Target: the LTD domain of intermediate filament protein ifa-1 from Caenorhabditis elegans.

Target sequence: SRQSFQRSAKGNVSIHEASPDGKFIVLQNTHRAKDEAIGEWKLKRRIDGKRENVYTLPRDFVLRAGKTLKIFARNQGVASPPDQLVYDAEDSFGSGNNVQTILFNKEGEERATHIQRQ

Starting minibinder: DYGNLSSVEDDDLIRRLFDEIGRYIRQGNFDLARQVLERAIRIVRAWLAAATDDPDEQHFFERRHGGISLFAGKNGNVEVKFDFDKIRRLPQ

Co-folded model of the target and the binder:
């Protein structure tokens, strides 16, 4: 079971779930009516303060109001845009004792976080 | 702003405050527990106040640690929940 958990968002797109084994990350647009253009935003995952995996969202991607986007690591799921995408670089986003998943907009500003500690 | 919630220092501060609250609760010192909780809430509210000024954007902060859960959102409400069974079982 988790020892500590922290999640935050500055805006309507949050990190709804970041699996501990790194097999997938789920983004959610929490606004009931407003679509969010998040093309080229970056998800960065840092494990135990060291290794960082980076996924860049497709150009022109829009996360519609109230919807989720599930992003699988390589070989962990099937792409089915716009609902499911695949990070083709590695079979896992990474796992460890201190797992930080952070969403950055195109300007490099942090827009959402998901931090998990054992 | 307190902006980088992924930083070890920011995460460590809130965790230490929650541990302190839990210790005071276990000791029955509810006045001090409340004071530390109020400090934690002030830090979270300052972080929320530093968020974007777009009125249509939703902002939130959520923390769960040591049997204490805090959620704070754009609407200004802060919800805190205590799992006293878990708090009482935690080591000093």
């Amino acid at each position: 079971s988790r020892q500590s958990f922290q999640r935050s968002a500055k805006g309507n797109v949050s990190i709804h779930e970041a699996s501990p084994d790194g097999k997938f990350i789920v983004l959610q647009n929490t606004h009931r009516a407003k679509d969010e253009a998040i093309g080229e935003w970056k998800l960065k995952r840092r494990i135990d303060g060291k290794r960082e995996n980076v996924y860049t969202l497709p150009r022109d991607f829009v996360l519609r109001a109230g919807k989720t986007l599930k992003i699988f690591a390589r070989n962990q799921g099937v792409a089915s845009p716009p609902d499911q995408l695949v990070y083709d670089a590695e079979d896992s986003f990474g796992s460890g004792n201190n797992v930080q998943t952070i969403l950055f907009n195109k300007e490099g500003e942090e827009r959402a976080t998901h931090i998990q500690r054992q | 702003d307190y902006g980088n919630l992924s930083s070890v220092e920011d995460d460590d501060l809130i965790r230490r405050l929650f541990d302190e609250i839990g210790r005071y609760i276990r000791q029955g010192n509810f006045d001090l527990a409340r004071q530390v909780l109020e400090r934690a809430i002030r830090i979270v509210r300052a972080w929320l106040a530093a968020a974007t000024d777009d009125p249509d954007e939703q902002h939130f902060f959520e923390r769960r640690h040591g049997g204490i859960s805090l959620f704070a959102g754009k609407n200004g409400n802060v919800e805190v929940k205590f799992d006293f069974d878990k708090i009482r079982r935690l080591p000093q």

All structures and outcomes below are computed predictions of the interface, not laboratory measurements.

## Variant 1: D11H/L90Q

D11H/L90Q underperforms the starting design in silico, so the start remains the incumbent. In the binder's first helix, Asp11 forms a salt bridge with target Arg117. His11 trades it for hydrogen bonds to target Gln6, Ser8 and Thr113 and some packing, which apparently do not compensate. Binder loop position 90 has no lasting target contact in either form.

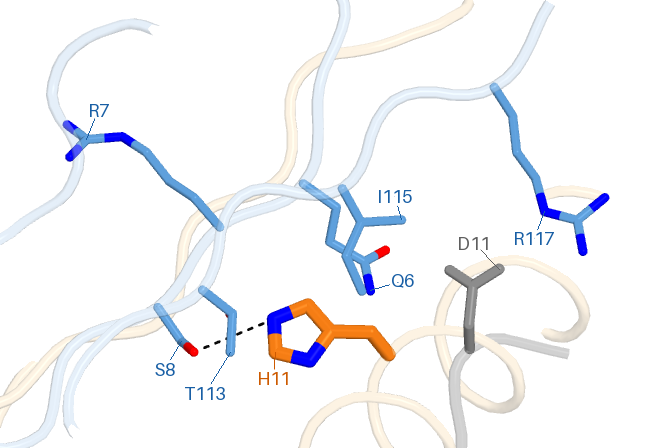
D11H near target Gln6, Ser8, Thr113 and Arg117, with the old side chain in gray, the new one in orange and target residues in blue. Dashes in these pictures mark polar contacts in a single prediction; the description keeps to bonds found in a majority of the models.

## Variant 2: G3R/W47S

G3R/W47S leaves predicted binding about the same and is not retained. Trp47, in the binder's second helix, rests against target Ser8 and Lys10, whereas serine only grazes Lys10. Binder loop residue Arg3 finds no steady partner. The tryptophan's bulk therefore seems dispensable.

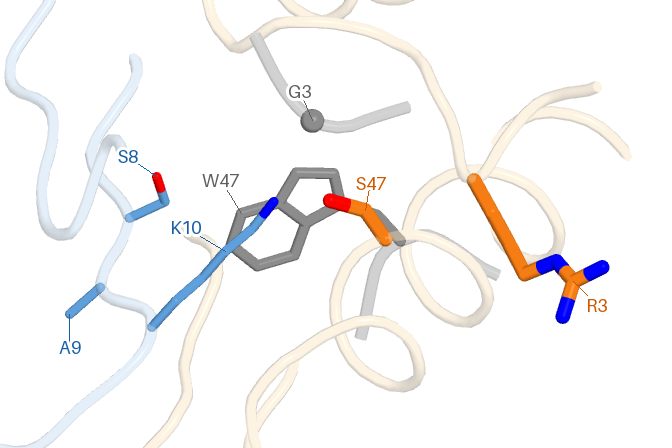
W47S and G3R, shown with target Ser8, Ala9 and Lys10.

## Variant 3: I14T

I14T has a positive predicted effect and gives the new incumbent. Ile14, in the binder's first helix, hardly reaches target Gln6, while threonine hydrogen-bonds to it. The backbone of binder Asp11 also gains a bond to Gln6. Offering this glutamine a polar partner plausibly explains the gain.

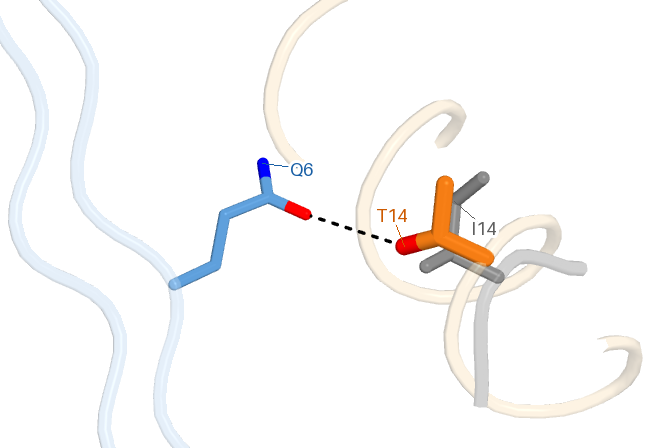
I14T beside target Gln6.

## Variant 4: V8D/D11F/H59D

V8D/D11F/H59D is predicted to be harmless but no improvement, and the incumbent stands. Binder Phe11 gives up the salt bridge to target Arg117 and lies against target Phe5, Gln6, Ile115 and Arg117. Binder Asp8 takes over the bridge, perhaps offsetting the loss, and Asp59 keeps the histidine's contacts. The binder also shifts on the target, which complicates interpretation.

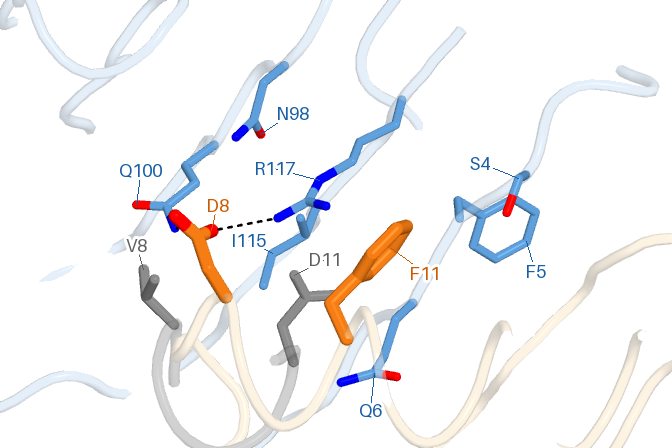
D11F and V8D among target Phe5, Gln6, Gln100, Ile115 and Arg117.

## Variant 5: D11H

With D11H alone, predicted binding is much weaker, and the mutation is discarded. Binder His11 touches target Gln6 and Ile115 but loses the Arg117 salt bridge and the backbone bond to Gln6. Binder Ser7 also releases target Glu110 and Thr113. Histidine may be a poor compromise here, neither anionic nor strongly hydrophobic.

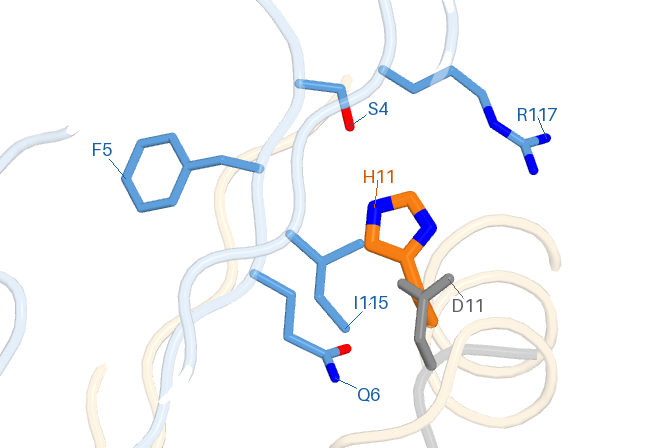
D11H with target Gln6, Ile115 and Arg117.

## Variant 6: D11H/T14L

D11H/T14L slightly underperforms the incumbent in silico and is set aside. Binder Leu14 cannot make threonine's hydrogen bond to target Gln6. His11, however, now leans on target Arg117 and hydrogen-bonds to it, which may explain why the penalty is milder than for D11H alone.

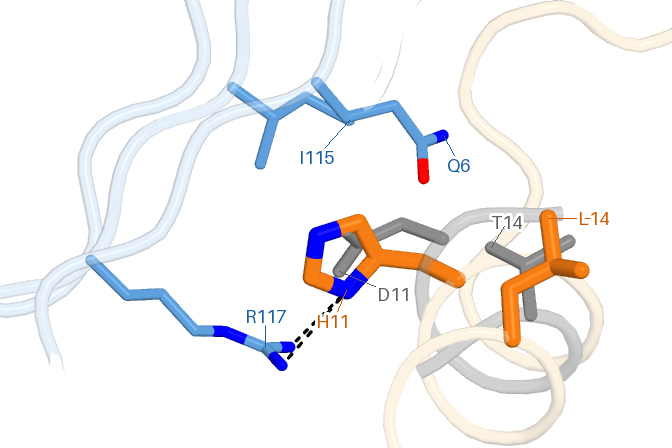
D11H and T14L near target Gln6, Ile115 and Arg117.

## Variant 7: F60R/R63Y/H65N

The predicted effect of F60R/R63Y/H65N is strongly negative, and none is kept. All three lie in the binder strand that pairs with the target. Binder Phe60 covers target Arg7, Ser8, Ala9 and Ser14; arginine keeps the backbone pairing but turns toward target Gly11 and Thr30. Binder Tyr63 loses the arginine's hydrogen bonds, and Asn65 reaches target Arg2. Lost aromatic packing is a likely cause, though it is not isolated.

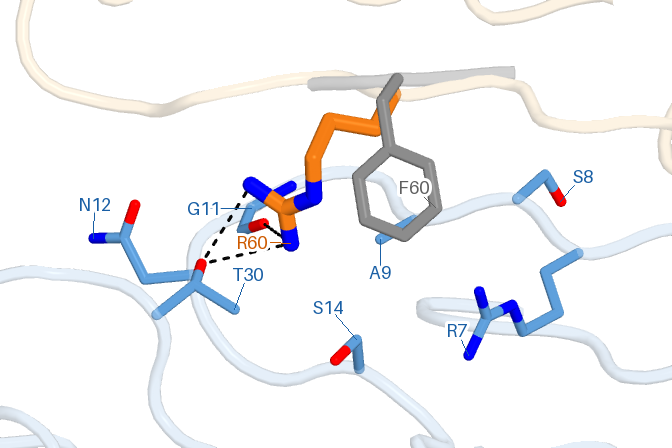
F60R with target Arg7, Ser8, Ala9, Gly11, Ser14 and Thr30.

## Variant 8: L5H/D12E/E62A

L5H/D12E/E62A is neutral in silico and is not adopted. Binder Ala62 loses the salt bridge to target Arg7 and the packing against Phe5 and Arg7, yet preserves the backbone hydrogen bond. Binder Glu12 drops the aspartate's bridge to target Arg117, and binder position 5 stays unengaged. Neither salt bridge appears essential.

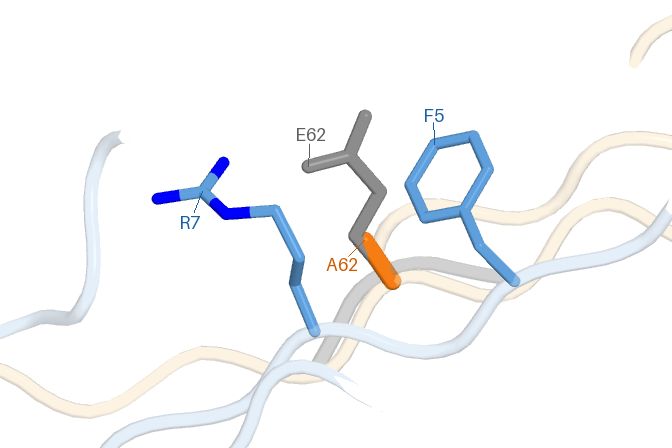
E62A opposite target Phe5 and Arg7.

## Variant 9: D11L/R15V/R63V

Predicted binding is slightly stronger with D11L/R15V/R63V, which becomes the incumbent. Binder Leu11 exchanges the salt bridge for packing across target Gln6, Ile115 and Arg117, while R15V removes a positive charge close to that arginine. Together these may outweigh the hydrogen bonds that binder Arg63 made to target Ser4, Phe5 and Gln6.

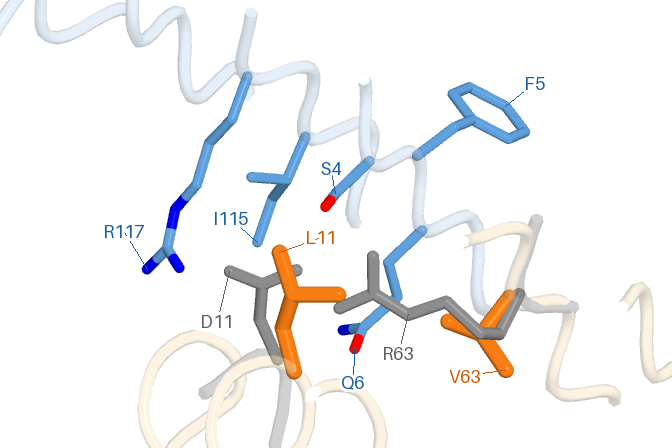
D11L and R63V with target Ser4, Phe5, Gln6, Ile115 and Arg117.

## Variant 10: S7N/L11T/F61H

S7N/L11T/F61H is predicted to be harmful and is rejected. Binder Asn7 loses serine's hydrogen bonds to target Gln6 and Glu110. Binder Thr11 bonds to target Arg117 but no longer covers Ile115, and binder His61 replaces packing with bonds to target Gln6 and Ser8. The new polar contacts seem not to repay these losses.

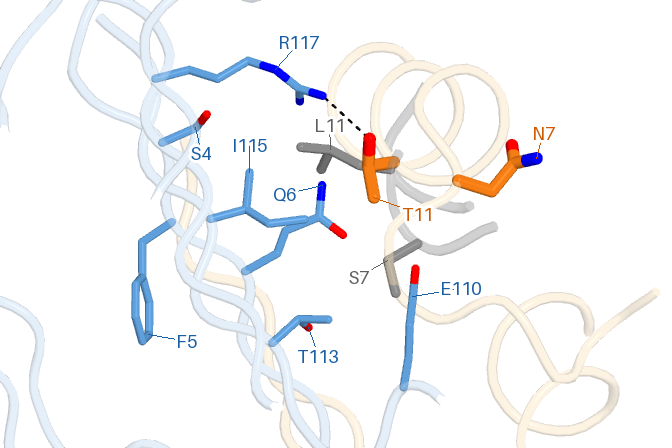
L11T and S7N near target Gln6, Glu110, Ile115 and Arg117.

## Variant 11: S7Y/Q58N/E62Q

S7Y/Q58N/E62Q makes little predicted difference, leaving the incumbent in place. Binder Tyr7 substitutes packing against target Glu110 and Thr113 for hydrogen bonds. In the binder loop, Asn58 loses a backbone bond to target Gly11 but adds a bond to the backbone of Thr30. Binder Gln62 holds target Arg7 through hydrogen bonding, again suggesting that the charge is optional.

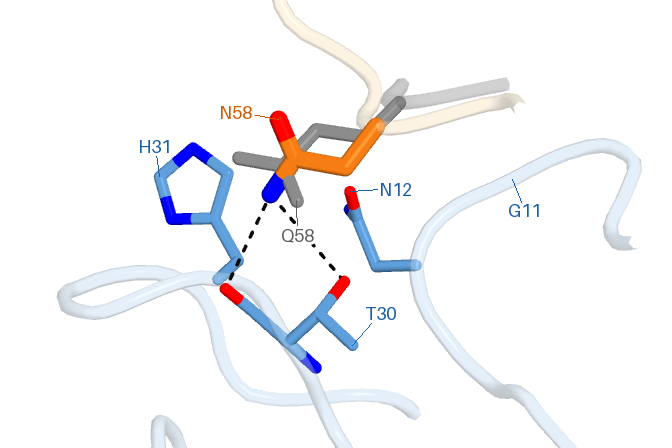
Q58N beside target Gly11, Asn12, Thr30 and His31.

## Variant 12: D19Q/F60M/E62H

D19Q/F60M/E62H underperforms by a wide margin in silico and is dropped. Binder Met60 retains most of phenylalanine's contacts but misses target Ser14. Binder Gln19 and His62 forfeit salt bridges to target Arg2 and Arg7, respectively. Since position 62 has tolerated losing its charge, the missing phenyl ring or the Arg2 bridge is the likelier cause.

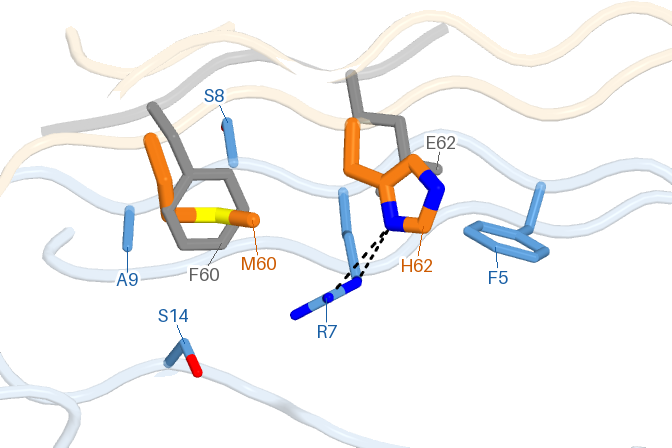
F60M and E62H along target Phe5, Arg7, Ser8, Ala9 and Ser14.

## Variant 13: H59P/V63R

H59P/V63R outperforms the incumbent in silico and replaces it. Binder Arg63 restores hydrogen bonds to target Ser4, Phe5 and Gln6, although binder Leu11 loses its packing. Binder Pro59 stays against target Lys10 without histidine's bond to Gly11. Proline may stiffen the loop leading into the strand, but the two contributions are not separated.

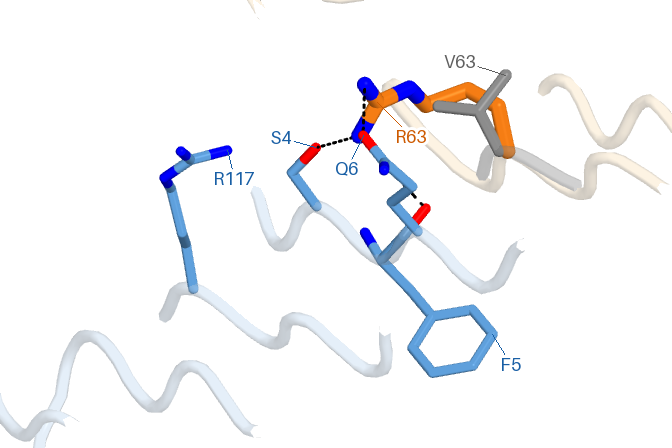
V63R with target Ser4, Phe5, Gln6 and Arg117.

## Variant 14: E57D/R63V/L90Q

Predicted binding is essentially unchanged by E57D/R63V/L90Q, which is not carried forward. The shorter binder Asp57 loses a salt bridge to target Arg111 and sits near the like-charged Glu36, while bonding to Asn12. Binder Val63 again sheds the arginine's hydrogen bonds. New target contacts from Gln90 and the binder's N-terminus may compensate, or the lost ones may matter little.

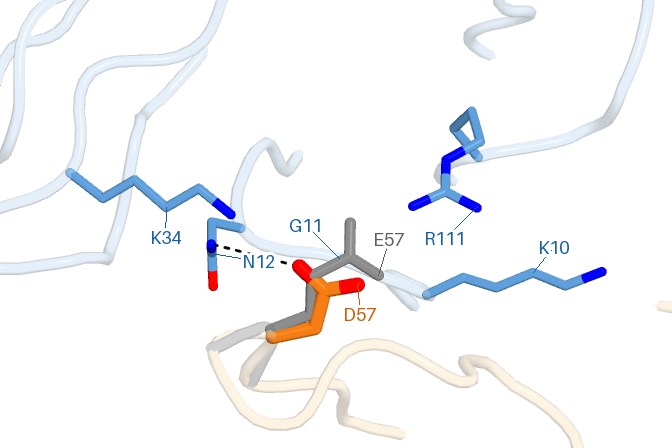
E57D among target Gly11, Asn12 and Arg111.

## Variant 15: D10L/Q92D

D10L/Q92D has a slightly positive predicted effect, and both mutations join the incumbent. Binder Leu10 only brushes target Gln6, and terminal Asp92 has no steady partner, so direct contacts explain little. The benefit may be indirect: in the binder's first helix, Ser7 gains backbone bonds to target Gln6 and Glu110, and Leu11 settles against Gln6 again.

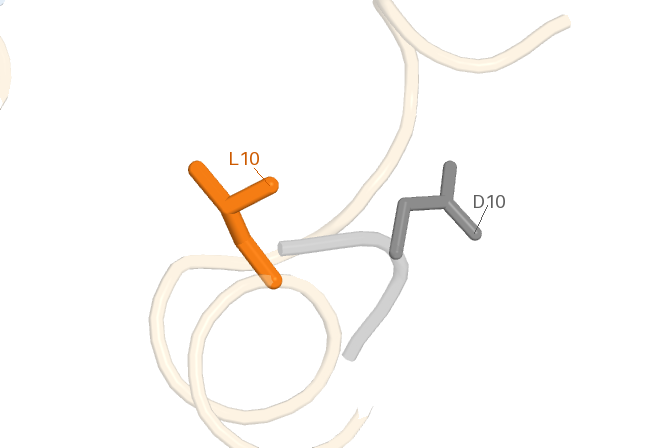
D10L, with no target residue near enough to be drawn.

## Variant 16: R26W/F60Y/E62V

R26W/F60Y/E62V gives weaker predicted binding and is not retained. Binder Trp26 removes a like charge near target Arg2, Tyr60 keeps phenylalanine's contacts, and Val62 loses the salt bridge to target Arg7. That bridge has seemed dispensable, so the contacts offer no clear explanation. The added hydroxyl at binder position 60 is one possibility.

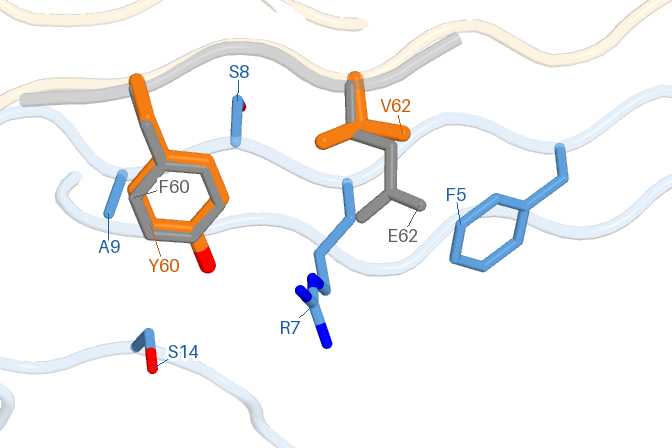
F60Y and E62V against target Phe5, Arg7, Ser8, Ala9 and Ser14.

## Variant 17: F61V/R63V/R64Q

F61V/R63V/R64Q is predicted to be helpful and is adopted. Binder Val61 makes only glancing contact, Val63 rests on target Gln6 without hydrogen bonds, and Gln64 preserves backbone pairing and packing with target Phe5. No added contact accounts for the gain. Valine's preference for strands may help, as may less positive charge near target Arg2, Arg7 and Arg117.

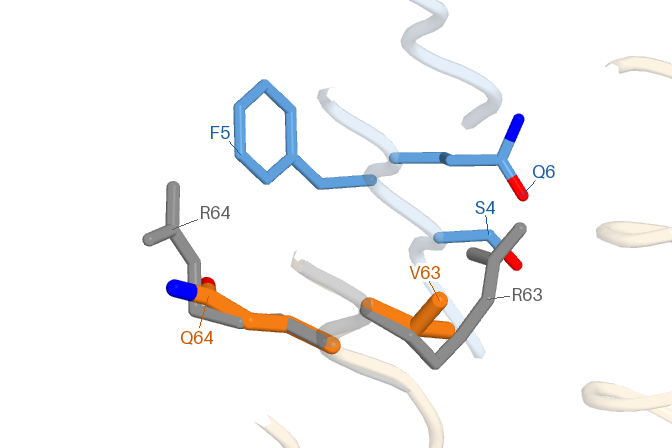
R64Q and R63V alongside target Ser4, Phe5 and Gln6.

## Final design and what the target favors

Variant 17 is the best overall, with predicted binding far stronger than the start's and a confidently modelled interface. It carries D10L/D11L/I14T/R15V/H59P/F61V/R63V/R64Q/Q92D.

Final sequence: DYGNLSSVELLDLTVRLFDEIGRYIRQGNFDLARQVLERAIRIVRAWLAAATDDPDEQPFVEVQHGGISLFAGKNGNVEVKFDFDKIRRLPD

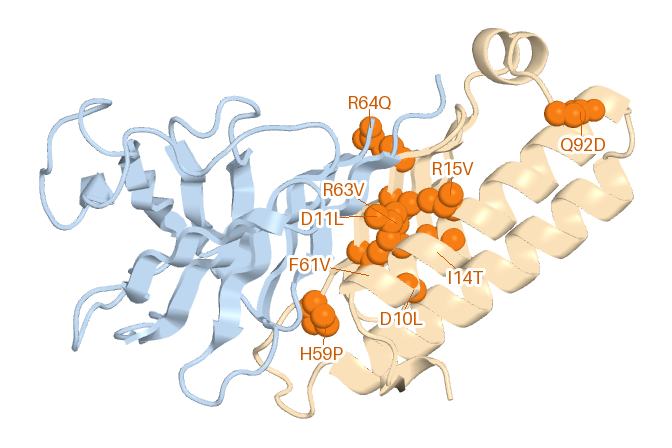
The final complex, with the target in pale blue, the binder in pale orange and side chains that differ from the start as orange spheres.

The predictions favor a binder strand whose positions 60, 62 and 64 pair through the backbone with target Ala9, Arg7 and Phe5. Phenylalanine is the safest choice at 60: every variant replacing it fares worse, though always with other mutations present. Position 62 accepts alanine or glutamine as well as glutamate. Valines at 61 and 63 with glutamine at 64 are favored as a set, and proline fits at 59.

On the binder's first helix, the predictions favor a hydrophobic residue such as leucine at 11, against target Gln6, Ile115 and Arg117, together with an uncharged residue at 15. Threonine is preferred over isoleucine at 14, although its bond to target Gln6 does not persist, and serine at 7 links target Gln6 and Glu110. The predictions argue against histidine at 11 and, less directly, against replacing Phe60 or trading nonpolar side chains for polar ones at 11 and 61 together.